Engineer: The target is a cytochrome c5 family protein from Marinomonas: MHSQAANADAPHNNQSTKPYKGRAVEQIYNTYCIACHMSGVAGAPRFGHAEDWQPHVDKGIEVLLEHVITGFKAMPPRGICSDCSDEELLHTIHYMIDQSQ

The starting design is a 93-residue minibinder: SAELERERRILMNSLIKFLEKLPKWLKEAGSDEEAAARLARELAEAGVKILDGKLQREVLRRIKKRAKKTKNPVEKKFYEAFLEIMEEEIAAQ

Here is the predicted structure of the unmutated complex.
Amino acid sequence: MHSQAANADAPHNNQSTKPYKGRAVEQIYNTYCIACHMSGVAGAPRFGHAEDWQPHVDKGIEVLLEHVITGFKAMPPRGICSDCSDEELLHTIHYMIDQSQ
Amino acid sequence: SAELERERRILMNSLIKFLEKLPKWLKEAGSDEEAAARLARELAEAGVKILDGKLQREVLRRIKKRAKKTKNPVEKKFYEAFLEIMEEEIAAQ
């Protein structure tokens, strides 16, 4: 049922239609992401710098989420937040992108 | 100011969380000692740039303890490189 619904509709992130129930994304960012994303350690796109994020935004939010979940280059899986849900990570990615526009 | 100090402590706490977990991930991901050292140096430079001396010394204290307990060569190289750079940068201030 759920996979068929994803097939039947245009590719939509069904998480965008649900109320967010996770931790405050600012708290997740400040606890786990800020150490690298504030200053751009090892090529991390810098919070607040649209030019750093544009190539990643161009790849699509789904690709970004997958890289965060599995780890990407110097970024460890889930940004070391082993108890962050995929939904929490997705909303945190959106937060960083939104604050970097 | 009190707001600046709060922001710096948030950053210190985040950096410490990374320093406690990242070397194990680098080992598990198959990183060699040089890759670990390179990342450690970048984190040390960032930490010195944005933390004040009190918070810098707290980070040094915590990481020295972990370096003494760590046996894996990749993890140990990470901590040694971090400490070397952080101590050098602090001394140059």
């Amino acid at each position: 049922m759920h996979s068929q619904a994803a097939n039947a509709d245009a590719p939509h992130n069904n998480q965008s239609t649900k109320p967010y129930k996770g931790r405050a994304v600012e708290q997740i960012y400040n606890t786990y992401c800020i150490a690298c994303h504030m200053s751009g350690v090892a090529g991390a796109p810098r919070f607040g710098h649209a030019e750093d994020w544009q190539p990643h935004v161009d790849k699509g939010i789904e690709v970004l989420l997958e890289h965060v979940i599995t780890g990407f280059k110097a970024m460890p899986p889930r940004g070391i937040c082993s108890d962050c849900s995929d939904e929490e990570l997705l909303h945190t990615i959106h937060y960083m992108i939104d604050q970097s526009q | 100011s009190a707001e600046l100090e709060r922001e710096r402590r948030i950053l210190m706490n985040s950096l410490i969380k990374f320093l406690e977990k990242l070397p194990k991930w680098l080992k598990e991901a198959g990183s060699d000692e040089e890759a670990a050292a390179r990342l450690a140096r970048e984190l040390a430079e960032a930490g010195v740039k944005i933390l004040d001396g009190k918070l810098q010394r707290e980070v040094l204290r915590r990481i020295k303890k972990r370096a003494k307990k760590t046996k894996n060569p990749v993890e140990k190289k990470f901590y040694e490189a971090f400490l070397e750079i952080m101590e050098e940068e602090i001394a140059a201030q």

Where do they meet?

Analyst: The binder's first helix lies along a helical stretch of the target, from Asn30 to Met38, and reaches the target loop bearing Pro76, Pro77 and Ile80. Its second helix meets target Val41 and Ala42 in another loop. These structures and the binding effects, however plausible, are computed rather than measured.

Engineer: The first round mutates isoleucine 10 to tyrosine, in the first helix, where it rests against target Asn30. How does that alter the interaction?

Analyst: The predicted interaction is diminished, so the start remains the incumbent. The variant cannot be placed reliably on the target, leaving no contacts to explain the loss.

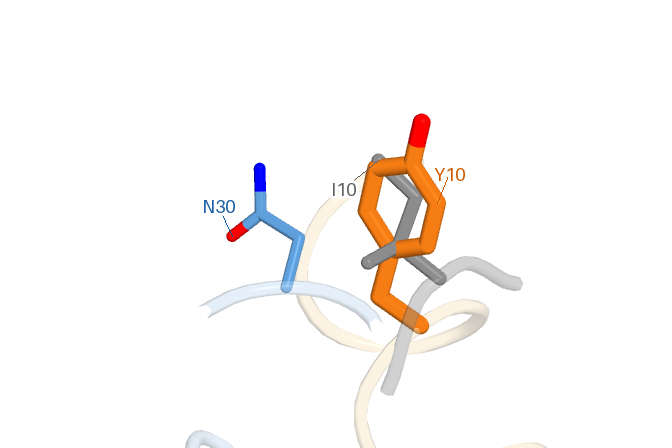
Isoleucine 10 to tyrosine beside target Asn30, with the old side chain gray, the new one orange and target residues blue. In every panel, a dashed line is a polar contact in that particular model; the discussion ignores those that don't recur across predictions.

Engineer: Binder Leu11 sits against target Ile34 and Met38. Does leucine 11 to aspartate make a weaker binder?

Analyst: Yes, weaker in the prediction, and it is dropped. The pose is uncertain, but a charged group would plausibly be costly to bury against two hydrophobic side chains.

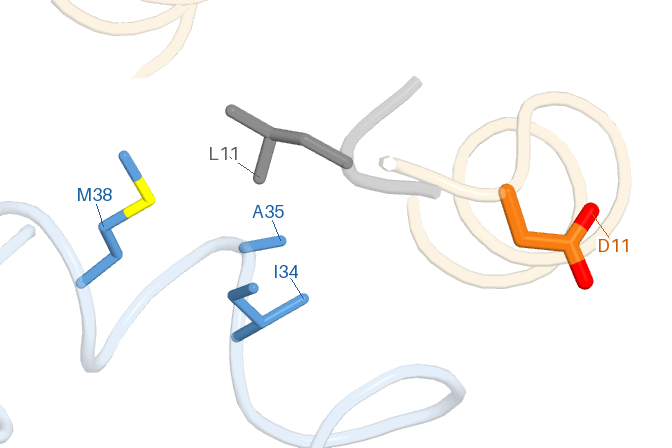
Leucine 11 to aspartate, overlaid on the earlier design's pose, with target Ile34, Ala35 and Met38.

Engineer: Further along that helix, Phe18 contacts target Cys36, Pro76 and Ile80. Should phenylalanine 18 to isoleucine keep, gain or lose binding?

Analyst: It is expected to gain a great deal, and becomes the incumbent. Of those partners, isoleucine retains only Ile80, so the contacts alone don't explain the gain. A compact hydrophobic side chain may let the helix seat better than the ring does.

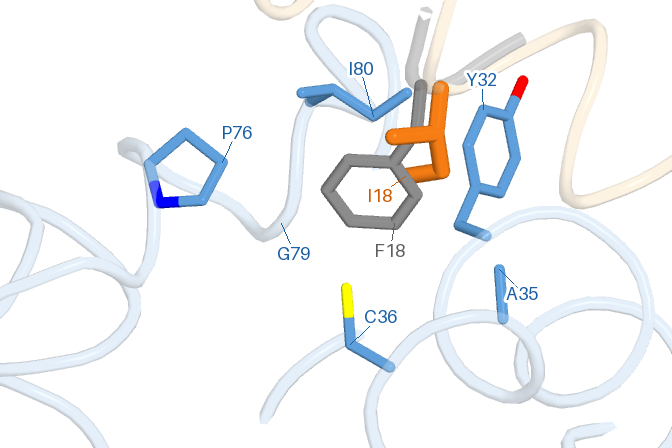
Phenylalanine 18 to isoleucine among target Cys36, Pro76 and Ile80.

Engineer: Binder Trp25 now lies on target loop residues Ala74, Pro76 and Pro77. What would you expect from tryptophan 25 to isoleucine?

Analyst: I would expect weaker binding, so tryptophan stays. Isoleucine touches target Pro76 and Ile80, and binder Lys17 also reaches Ile80, but the Ala74 and Pro77 contacts disappear. The broad indole probably covers the proline rings better.

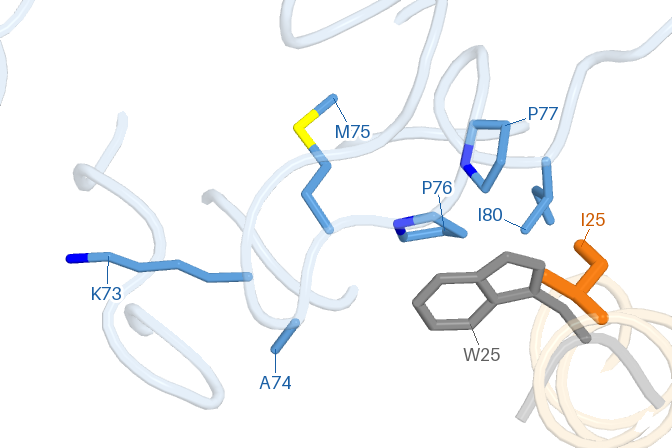
Tryptophan 25 to isoleucine near target Ala74, Pro76, Pro77 and Ile80.

Engineer: This round pairs isoleucine 10 to asparagine with lysine 21 to threonine. The old residues touch target Asn30 and Ile80, respectively. Does binding weaken or strengthen?

Analyst: Predicted binding weakens sharply, and neither is kept. Binder Asn10 only grazes target Asn30, while Thr21 still meets target Ile80. Both mutations remove nonpolar surface, which may matter, but their effects can't be separated.

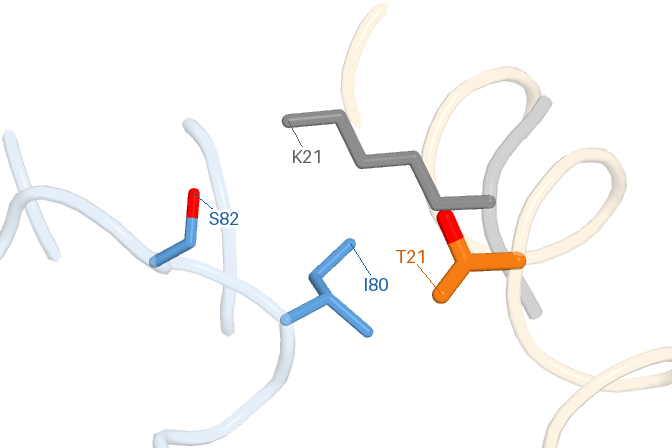
Lysine 21 to threonine with target Ile80 and Ser82.

Engineer: Binder Ile18 leans on target Ile80. How does isoleucine 18 to glutamine alter the interaction?

Analyst: The modelled interaction is greatly diminished, so isoleucine remains. Glutamine keeps that contact and adds a hydrogen bond to the backbone of target Tyr32. That bond presumably fails to repay the cost of stripping water from the amide.

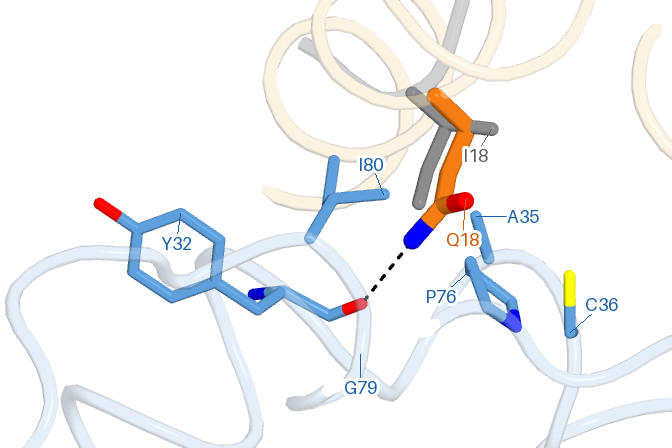
Isoleucine 18 to glutamine among target Tyr32, Cys36 and Ile80.

Engineer: Back at the contact with target Asn30, does isoleucine 10 to methionine make a weaker binder?

Analyst: Yes, it is predicted to be much weaker and is set aside. Methionine still touches Asn30, so the contacts offer no explanation. Perhaps isoleucine's branched, less flexible shape matters more than hydrophobicity alone.

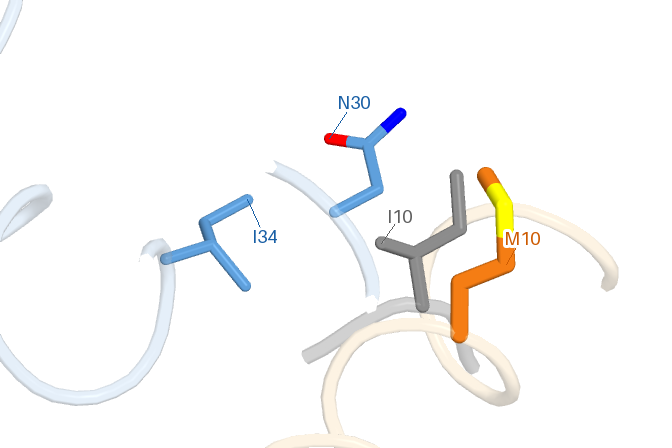
Isoleucine 10 to methionine beside target Asn30 and Ile34.

Engineer: Glu7, early in the binder's first helix, has no consistent target contact. Is glutamate 7 to leucine likely to keep, gain or lose binding?

Analyst: It is predicted to gain, and Leu7 joins the incumbent. It just brushes target Ile34 and Met38. The edge of that hydrophobic patch may prefer a nonpolar neighbor to a charged one.

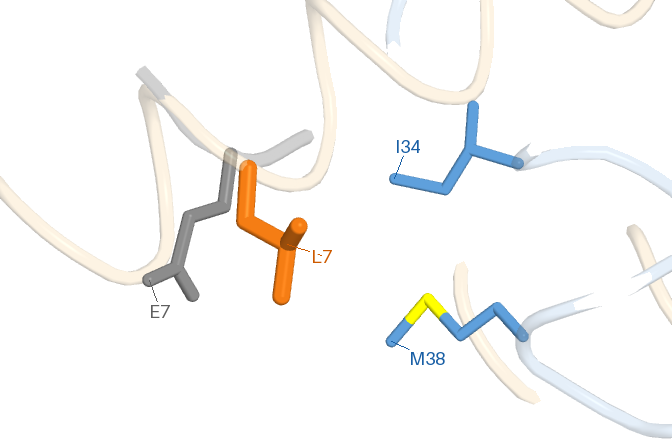
Glutamate 7 to leucine with target Ile34 and Met38.

Engineer: Binder Lys17 lies against target Thr31 and Tyr32. What, if anything, would lysine 17 to threonine do?

Analyst: Probably nothing: computed binding is about the same, and the incumbent stands. Threonine keeps only the Tyr32 contact, suggesting that lysine's charge and reach add little.

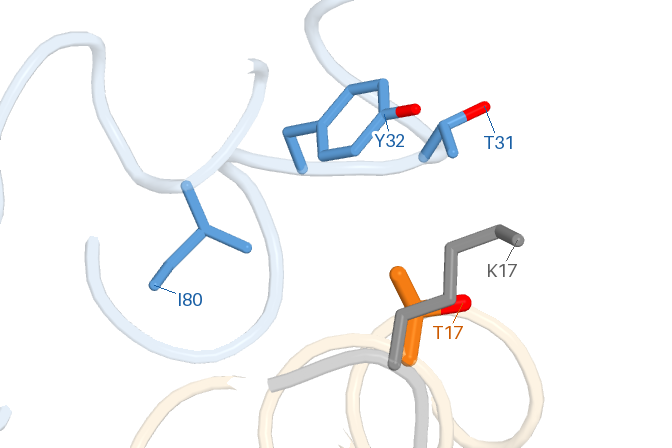
Lysine 17 to threonine near target Thr31, Tyr32 and Ile80.

Engineer: Take leucine 11 to phenylalanine together with lysine 17 to leucine. Leu11 touches target Ile34 and Met38, and Lys17 touches target Thr31 and Tyr32. Does the pair weaken or strengthen binding?

Analyst: It strengthens predicted binding, and both mutations carry forward. Phe11 keeps its position's partners and adds target Ala35, while Leu17 meets the same residues as lysine did. Fuller hydrophobic packing could be the reason, though neither mutation can be credited alone.

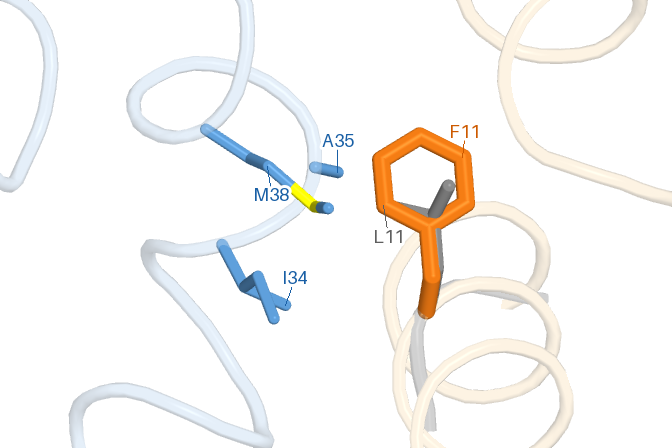
Leucine 11 to phenylalanine with target Ile34, Ala35 and Met38.

Engineer: Asp52, in a binder loop, makes no lasting contact with the target. How does aspartate 52 to serine alter the interaction?

Analyst: It leaves the modelled interaction essentially unaltered and isn't adopted. Serine doesn't engage the target either, which is probably why.

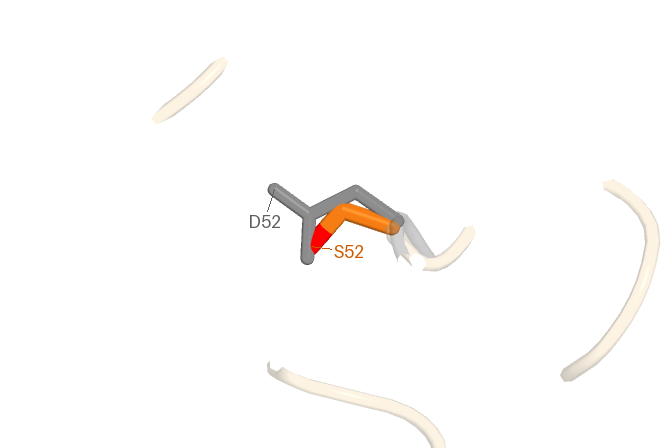
Aspartate 52 to serine, with no target residue near enough to draw.

Engineer: Binder Phe11 covers target Ile34, Ala35 and Met38. Does phenylalanine 11 to serine make a weaker binder?

Analyst: Yes, predicted binding falls, so phenylalanine stays. Serine only skims Ile34 and Met38, and seems too small and polar to cover this patch.

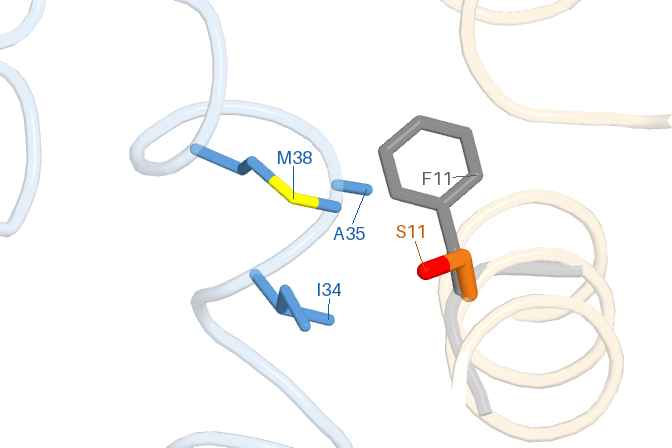
Phenylalanine 11 to serine beside target Ile34, Ala35 and Met38.

Engineer: Binder Leu17 rests on target Thr31 and Tyr32. Should leucine 17 to tryptophan keep, gain or lose binding?

Analyst: It is expected to lose binding, and leucine is retained. Tryptophan keeps target Tyr32 but trades Thr31 for Ile80, while binder Leu15 picks up target Ala35. The bulky ring may nudge the helix into a less favorable position despite those new contacts.

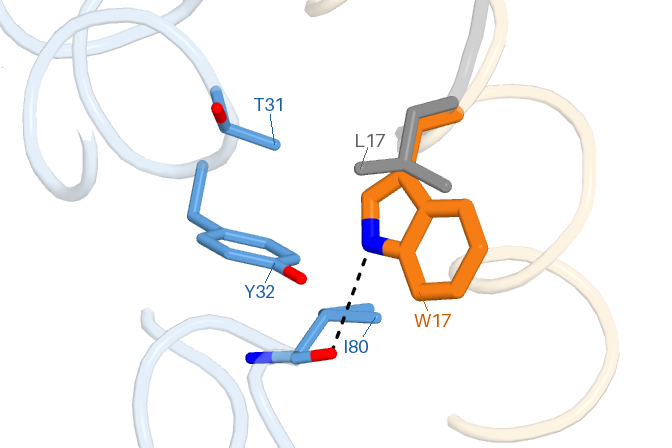
Leucine 17 to tryptophan among target Thr31, Tyr32 and Ile80.

Engineer: On the binder's second helix, Ala46 lightly touches target Ser39 and Val41. What would you expect alanine 46 to leucine to do?

Analyst: Weaken binding, by the prediction, so the incumbent holds. Leucine settles against target Ser39, and binder Trp25 gains contacts with target Gly71 and Met75 and a hydrogen bond to the backbone of target Lys73. However, binder Leu7, Phe11 and Glu42 lose their packing against target Met38, Ile34 and Ala42, respectively. The added bulk may tilt the binder off the hydrophobic patch.

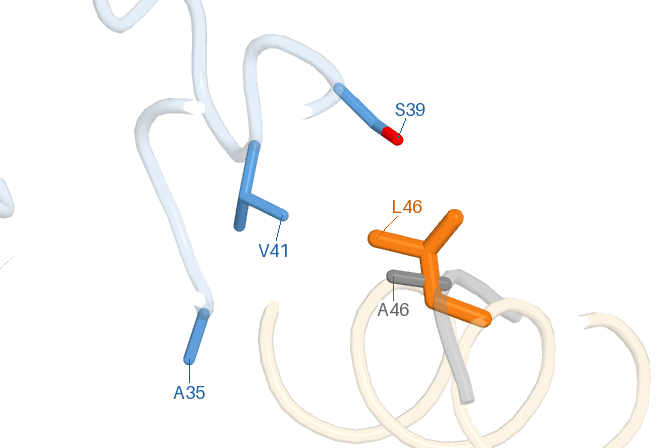
Alanine 46 to leucine near target Ala35, Ser39 and Val41.

Engineer: On the same helix, Glu42 lies against target Ala42 and hydrogen-bonds to its backbone. Does glutamate 42 to lysine weaken or strengthen binding?

Analyst: Neither; predicted binding is about steady, and glutamate stays. Lysine loses the bond and makes only glancing contact with target Val41 and Ala42, so that bond appears to contribute little.

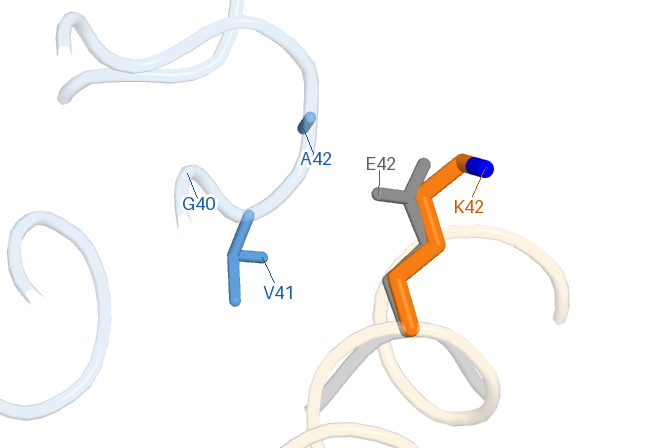
Glutamate 42 to lysine with target Gly40, Val41 and Ala42.

Engineer: This round combines isoleucine 10 to asparagine with leucine 43 to tyrosine. Ile10 now touches target Asn30 and Ile34, and Leu43, on the second helix, touches target Val41. How does the interaction change?

Analyst: It is predicted to diminish, and both are dropped. Asn10 keeps target Asn30 but loses Ile34, while Tyr43 meets target Cys36 and Val41. Binder Phe11 trades target Met38 for Ser39, and binder Glu42 stops packing against target Ala42. Binder Ser14 moves a hydrogen bond from the backbone of target Thr31 to that of Tyr32, and presses against target Ala35. The interface seems to shift unfavorably, but either mutation could be responsible.

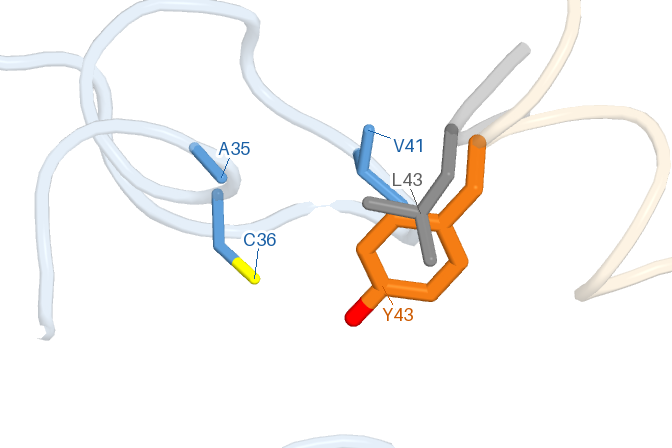
Leucine 43 to tyrosine beside target Ala35, Cys36 and Val41.

Engineer: Which design comes out best overall?

Analyst: The incumbent, carrying glutamate 7 to leucine, leucine 11 to phenylalanine, lysine 17 to leucine and phenylalanine 18 to isoleucine. It is predicted to bind far better than the start, with a confidently modelled interface. Its sequence is: SAELERLRRIFMNSLILILEKLPKWLKEAGSDEEAAARLARELAEAGVKILDGKLQREVLRRIKKRAKKTKNPVEKKFYEAFLEIMEEEIAAQ

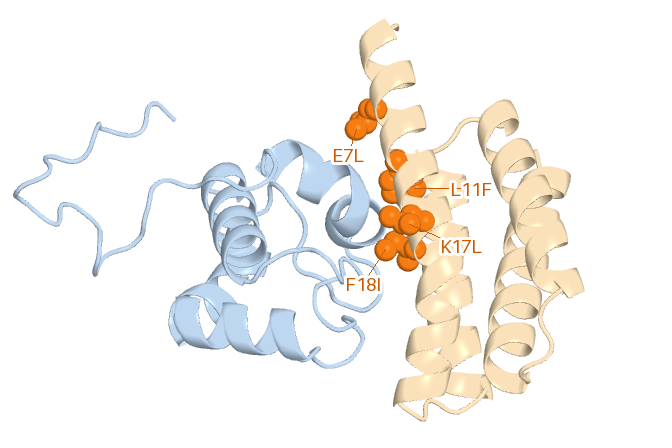
The whole final complex, with the target pale blue, the binder pale orange and side chains that differ from the start as orange spheres.

Engineer: What does this target want from a binder?

Analyst: The predictions favor a first helix with a well-fitted hydrophobic face. Binder Leu7, Ile10 and Phe11 cover the target's Asn30 to Met38 stretch, and binder Leu17 meets target Thr31 and Tyr32. Compact Ile18 suits target Ile80, and broad Trp25 suits the target's prolines. Binder Ser14 hydrogen-bonds to the target backbone, and binder Lys21, Leu22, Leu43 and Ile50 add packing, though none of these is varied alone.

On the binder, the predictions argue against aspartate or serine at 11, phenylalanine or glutamine at 18, tyrosine or methionine at 10, and isoleucine at 25. They also disfavor the bulk of tryptophan at 17 or leucine at 46, while positions 42 and 52 look more forgiving.